The starting design is a 76-residue minibinder whose two helices, joined by a loop, lie against a largely helical surface of the target, an ERAP1-like C-terminal domain-containing protein from Euteleostomi. All structures here are computed, and all effects on binding are predicted from them rather than measured.

Target sequence: QQQKDWWRNTKQRFLNCIKNTTLIKSQDVFTVLRYISFNSYGKTMAWDWVRLNWEYLVKRYTLNDRNLGRLISRISGTFNTELQLWQMENFFERYPDAGAGEASRKQALETTKSNIEWLKQYRDDIANWLENAK

Starting design: SSEEKEALHNTLDDDIDKIQSIKKMIKALVKKAKKNGGEMSKKDQKKLKKLIKQLKKAKKQYEKDLAALLDFFAKQ

The binder covers two patches. At one, its Leu12, Ile16, Ile19, Tyr62, Leu66 and Leu69 gather around target Tyr35 and Phe38, while its Leu70 and Phe73 meet target Phe14. Salt bridges join binder Lys5 to target Asp28 and binder Glu63 to target Lys11. At the other, binder Val30, Met40, Leu48 and Ile52 rest on the helical stretch from target Trp118 to Leu130. Each trial modifies the reference, the best design so far, and is compared with it. Substitutions always refer to the binder.

Trial 1 combines Met40→Leu, Gln45→Gly, Lys49→Trp and Phe73→Ala, for a predicted loss. In the reference, binder Met40 touches target Trp129, Gln45 touches target Ala133, and Phe73 lies against target Phe14, Asp28 and Val32. The variant cannot be placed reliably, so its contacts are unknown. Removing the aromatic ring and putting a flexible glycine into the second helix are both plausible costs.

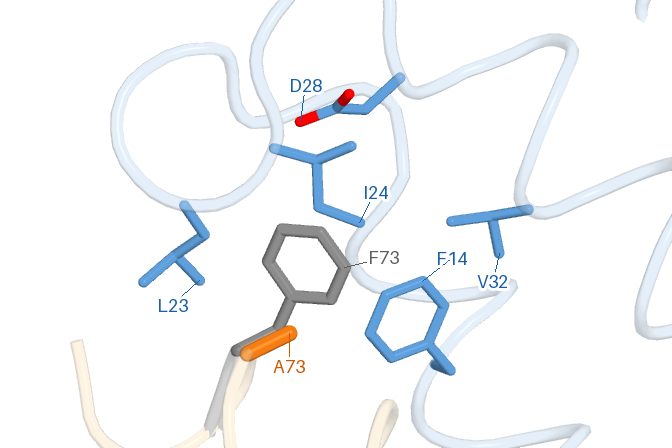
Phe73→Ala near target Phe14, Asp28 and Val32, with the old side chain gray, the new one orange and target residues blue. These views use one predicted model apiece and draw its polar contacts as dashes; the description keeps to bonds found in a majority of the models.

Trial 2, Gly38→Asn, leaves the modelled interaction essentially unchanged. This loop glycine only grazes target Trp129, and asparagine adds an equally marginal approach to target Asp125. The substitution is not kept.

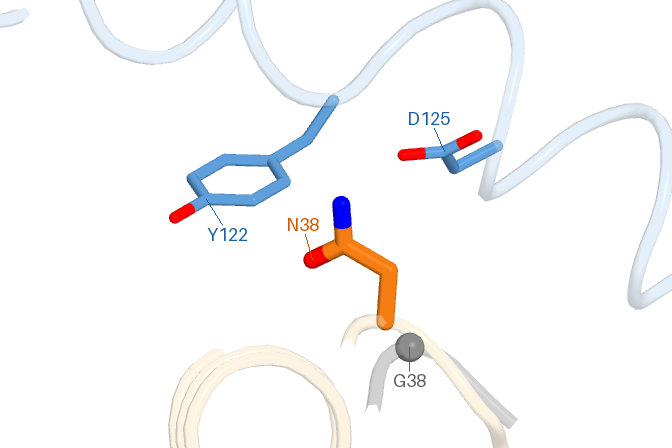
Gly38→Asn beside target Tyr122 and Asp125.

In trial 3, Gln45→Ile, Leu48→Val, Ile52→Ala and Phe73→Met come out behind in the prediction. Binder Leu48 and Ile52 both cover target Leu130 in the reference, and shortening them may leave it exposed just as the other patch loses the binder's Phe73 ring. No dependable pose is available to confirm this.

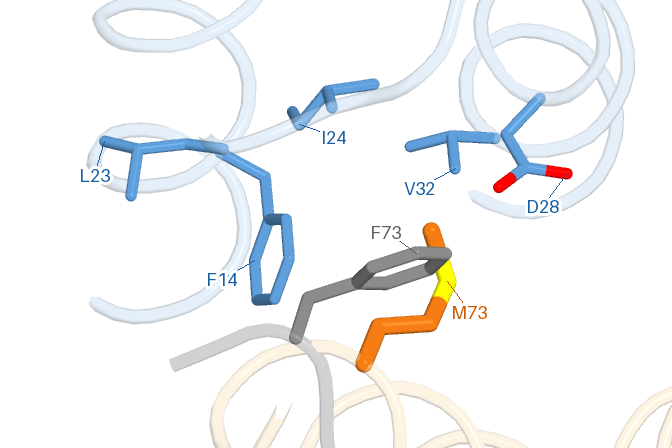
Phe73→Met with target Phe14, Ile24, Asp28 and Val32.

Trial 4 makes Leu48→Gln, Glu63→Gln, Leu70→Met and Gln76→Leu, and is predicted to destabilize the complex. Its placement is uncertain. Judging from the old contacts, it puts a polar amide beside target Leu130, removes the charge paired with target Lys11, and alters the packing against target Thr10 and Phe14. The starting design remains the reference.

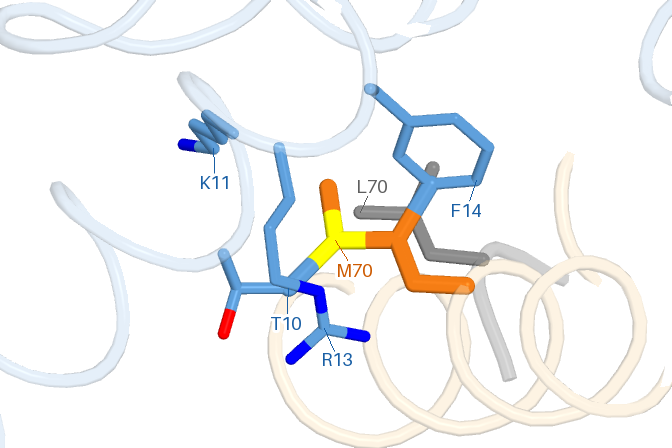
Leu70→Met among target Thr10, Lys11, Arg13 and Phe14.

Trial 5, Leu12→Met, gives a large predicted gain. Both side chains reach from the first helix to target Tyr35, but the longer, more flexible methionine may fit the ring better, and sulfur often interacts favorably with aromatics. Elsewhere, binder His9 gains a hydrogen bond to target Asp28, binder Leu66 reaches target Ile36, and packing against target Asn39 passes from binder Glu63 to Tyr62. This variant becomes the reference.

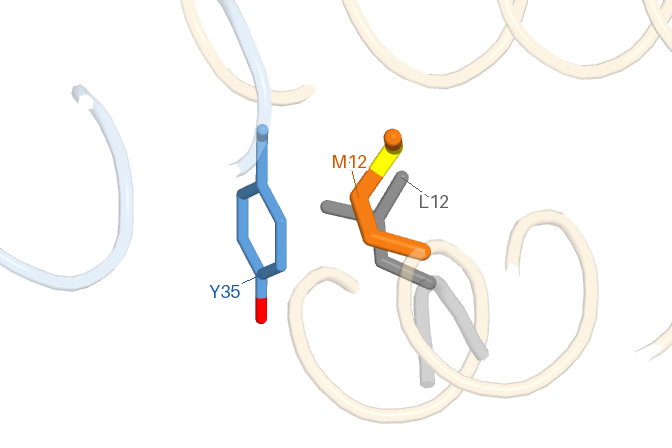
Leu12→Met next to target Tyr35.

With Asn10→Ser, Ile19→Arg and Ala68→Thr in trial 6, the modelled interaction gets stronger. Binder Arg19 preserves isoleucine's contact with target Phe38 and adds a hydrogen bond to that residue's backbone, a dual role suited to a long aliphatic stem with a polar tip. Binder positions 10 and 68 have no consistent target contact before or after, so arginine is the likeliest contributor, although it is not isolated. Binder Asp13 loses its hydrogen bond to target Tyr35, and binder Gln20 leaves target Phe38. All three substitutions carry forward.

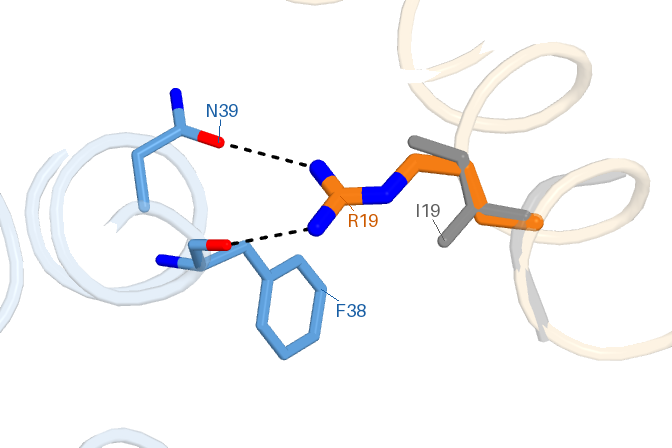
Ile19→Arg with target Phe38 and Asn39.

Trial 7 introduces Ile16→Tyr, Arg19→Gln, Leu48→Trp and Leu70→Tyr, and comes out behind in the prediction. The larger rings find new contacts: binder Trp48 hydrogen-bonds to the backbone of target Trp129, and binder Tyr70 trades target Lys11 for Arg13. However, binder Tyr16 loses target Tyr35, Gln19 lacks the bond to the target's Phe38 backbone, and binder His9 loses target Asp28 and Thr31. These losses along the first helix appear to outweigh the additions.

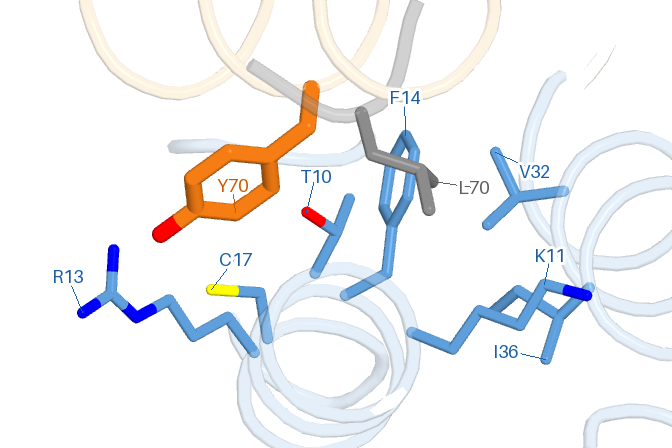
Leu70→Tyr amid target Thr10, Lys11, Arg13 and Phe14.

In trial 8, Asp13→Glu, Ile16→Val, Glu63→Gln and Phe73→Leu weaken the modelled interaction. Binder Glu13 gains a salt bridge to target Arg34 and a hydrogen bond to target Tyr35, but the other substitutions each give something up. Binder Val16 no longer reaches target Tyr35, and neutral Gln63 offers target Lys11 a hydrogen bond in place of a salt bridge. Binder Leu73 keeps target Phe14 but loses Ile24, Asp28 and Val32, suggesting that it is too small to span this site.

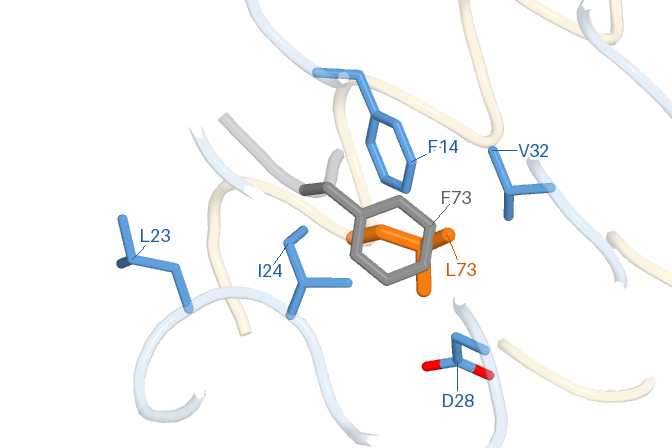
Phe73→Leu with target Phe14, Ile24, Asp28 and Val32.

Trial 9, Arg19→Ala, produces a large predicted loss. Alanine provides neither the packing against target Phe38 nor the hydrogen bond to its backbone, and binder Glu63 also slips off target Trp7. This single substitution shows that the arginine matters in the model, without separating its polar and nonpolar roles.

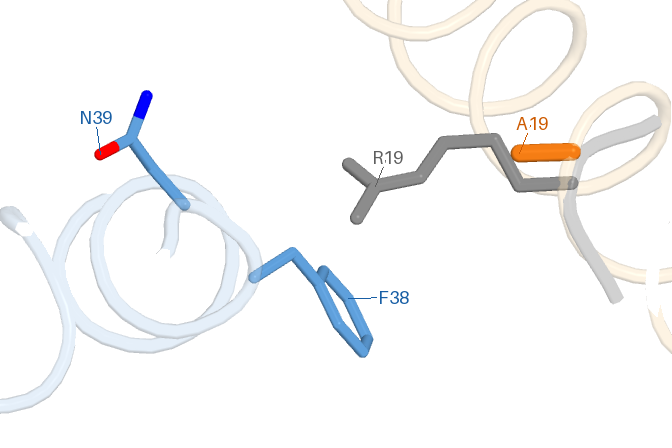
Arg19→Ala beside target Phe38 and Asn39.

Trial 10, comprising Ile16→Leu, Arg19→His, Met40→Phe and Glu63→Arg, is predicted to destabilize the complex greatly. No reliable pose emerges. Binder Arg63 would bring a positive charge to where glutamate pairs with target Lys11, and the shorter His19 may miss the backbone of target Phe38, but neither can be singled out.

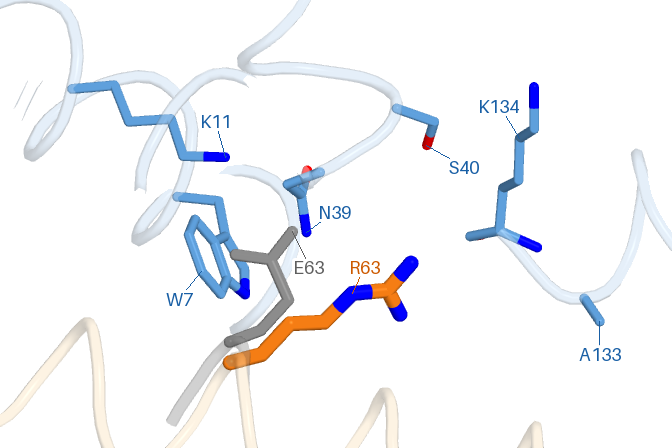
Glu63→Arg near target Trp7, Lys11 and Asn39.

With Lys34→Arg, Tyr62→Val and Glu63→Met in trial 11, the modelled interaction gets much weaker. In the reference, binder Tyr62 lies against target Tyr35 and Phe38 and bonds to the former's backbone, while binder Glu63 engages target Trp7, Lys11 and Asn39. Nonpolar replacements cannot reproduce the polar links of these neighbors. That is a possible explanation only, since the variant's position is unresolved.

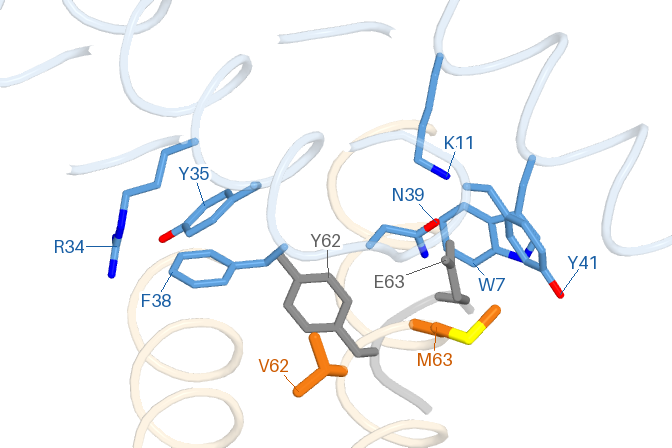
Glu63→Met and Tyr62→Val with target Trp7, Lys11, Tyr35, Phe38 and Asn39.

Trial 12 combines Lys27→Gln, Val30→Ile, Leu69→Gln and Gln76→Leu, and comes out far behind in the prediction. Binder Val30 sits among target Trp118, Tyr122, Ile126 and Trp129, where an extra carbon could cause crowding. Binder Gln69 would also make a hydrophobic contact with target Tyr35 polar. The new contacts cannot be established, so both readings are tentative.

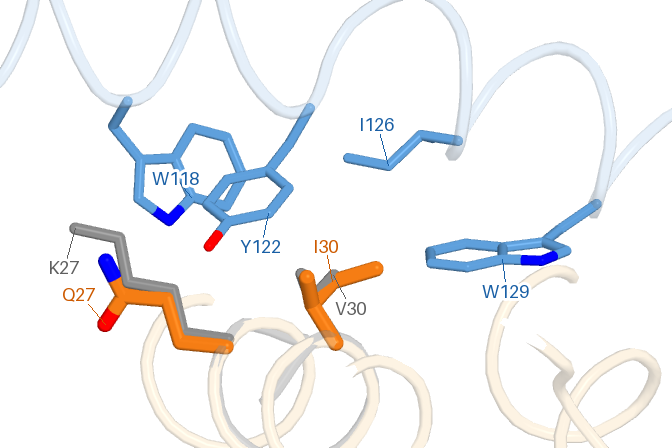
Val30→Ile and Lys27→Gln, overlaid on the reference pose, with target Trp118, Tyr122, Ile126 and Trp129.

Trial 13 applies Gly38→Asn to the current reference, with no appreciable predicted change. As before, the asparagine merely brushes target Asp125 and Trp129, and it is not retained.

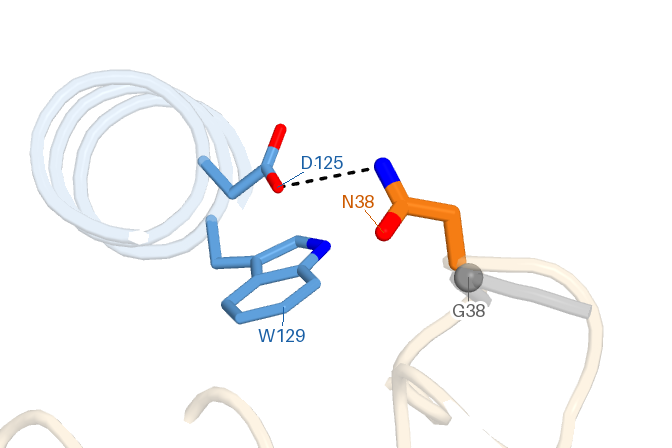
Gly38→Asn beside target Asp125 and Trp129.

In trial 14, Val30→Ala, Lys49→Ala and Tyr62→Ser come out about level in the prediction. Binder Ala30 keeps target Tyr122 and Trp129 but loses Trp118 and Ile126, binder Ala49 loosens from target Leu130, and binder Ser62 gives up target Tyr35 and Phe38. New polar links from binder Asp13 to target Arg34 and Tyr35 may compensate, though the contacts do not fully explain why so much lost packing is tolerated. The reference stands.

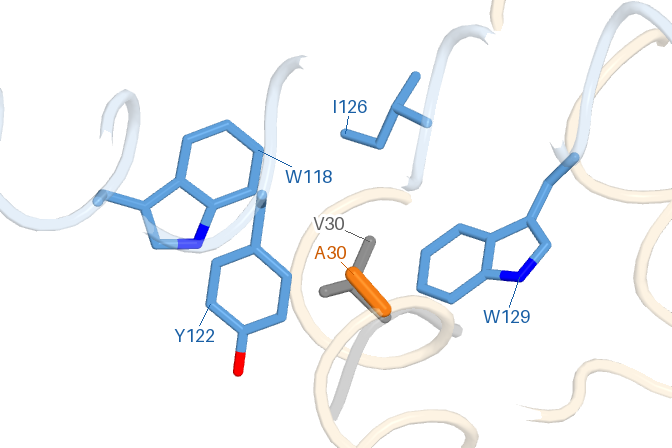
Val30→Ala among target Trp118, Tyr122, Ile126 and Trp129.

Trial 15, Phe73→Tyr, is predicted to be roughly neutral. The ring stays against target Phe14, Asp28 and Val32, loses Ile24, and gains a hydrogen bond to target Asp28. Binder His9 loses its own bond to that aspartate, so one donor may simply replace another, and binder Lys5 comes near the like-charged target Lys25. The reference is unchanged.

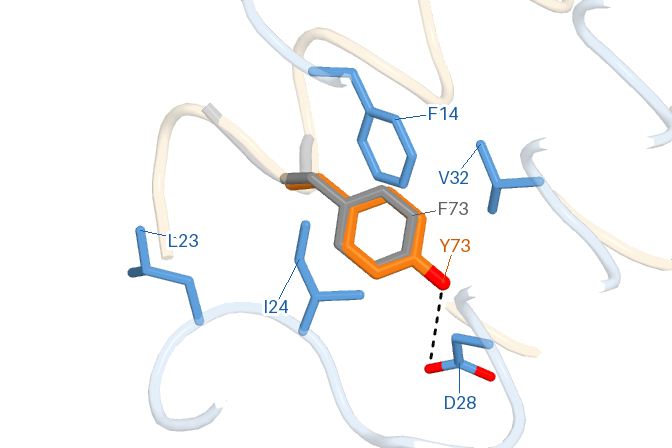
Phe73→Tyr with target Phe14, Ile24, Asp28 and Val32.

Trial 16 combines Gly38→Asn, Gln45→Ala, Phe73→Tyr and Ala74→Leu, and is predicted to stabilize the complex. Binder Asn38 now hydrogen-bonds to target Asp125 and makes a backbone hydrogen bond with target Trp129. Binder Ala45 keeps target Ala133 but leaves Trp129, perhaps making room for the loop. Binder Tyr73 again replaces His9 as a partner of target Asp28, this time retaining target Ile24, and binder Leu74 reaches target Arg13, where alanine had no lasting contact. Since Gly38→Asn and Phe73→Tyr are each neutral alone, the gain probably depends on the other substitutions or on the combination. All four are kept.

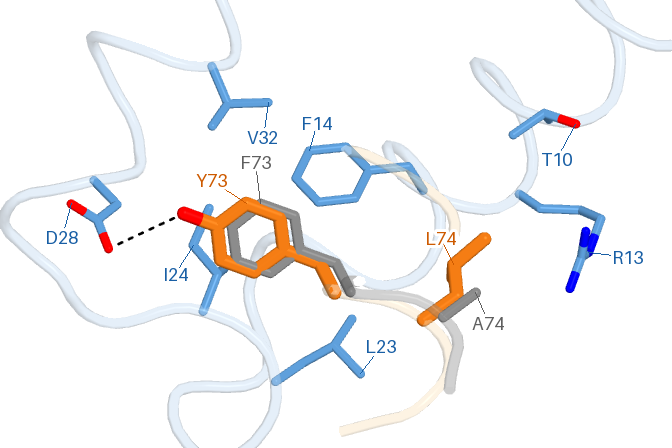
Phe73→Tyr and Ala74→Leu with target Arg13, Phe14, Ile24, Asp28 and Val32.

The trial 16 variant is the best overall, with a confidently modelled interface and a large predicted gain over the start. It carries Asn10→Ser, Leu12→Met, Ile19→Arg, Gly38→Asn, Gln45→Ala, Ala68→Thr, Phe73→Tyr and Ala74→Leu.

Final design: SSEEKEALHSTMDDDIDKRQSIKKMIKALVKKAKKNGNEMSKKDAKKLKKLIKQLKKAKKQYEKDLATLLDFYLKQ

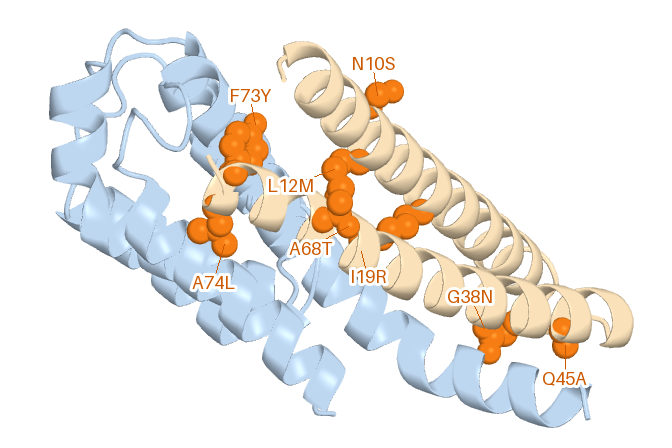
The final complex, with the target pale blue, the binder pale orange and side chains that differ from the start as orange spheres.

The predictions favor a binder that closely covers target Tyr35 and Phe38. The clearest evidence is for methionine at binder position 12 and arginine at 19, which combines packing with a bond to the target backbone. Less directly, they favor glutamate at 63 opposite target Lys11, an aromatic ring at 73 against target Phe14 and Val32, and retention of the binder's hydrophobic Ile16, Leu48 and Leu70. Binder Asn38, Ala45, Tyr73 and Leu74 are favored as a set, while smaller residues at 30, 49 and 62 are tolerated together. The clearest change to avoid is truncating binder Arg19. Removing the negative charge at 63 or the ring at 73 also accompanies a predicted loss each time, though always alongside other substitutions.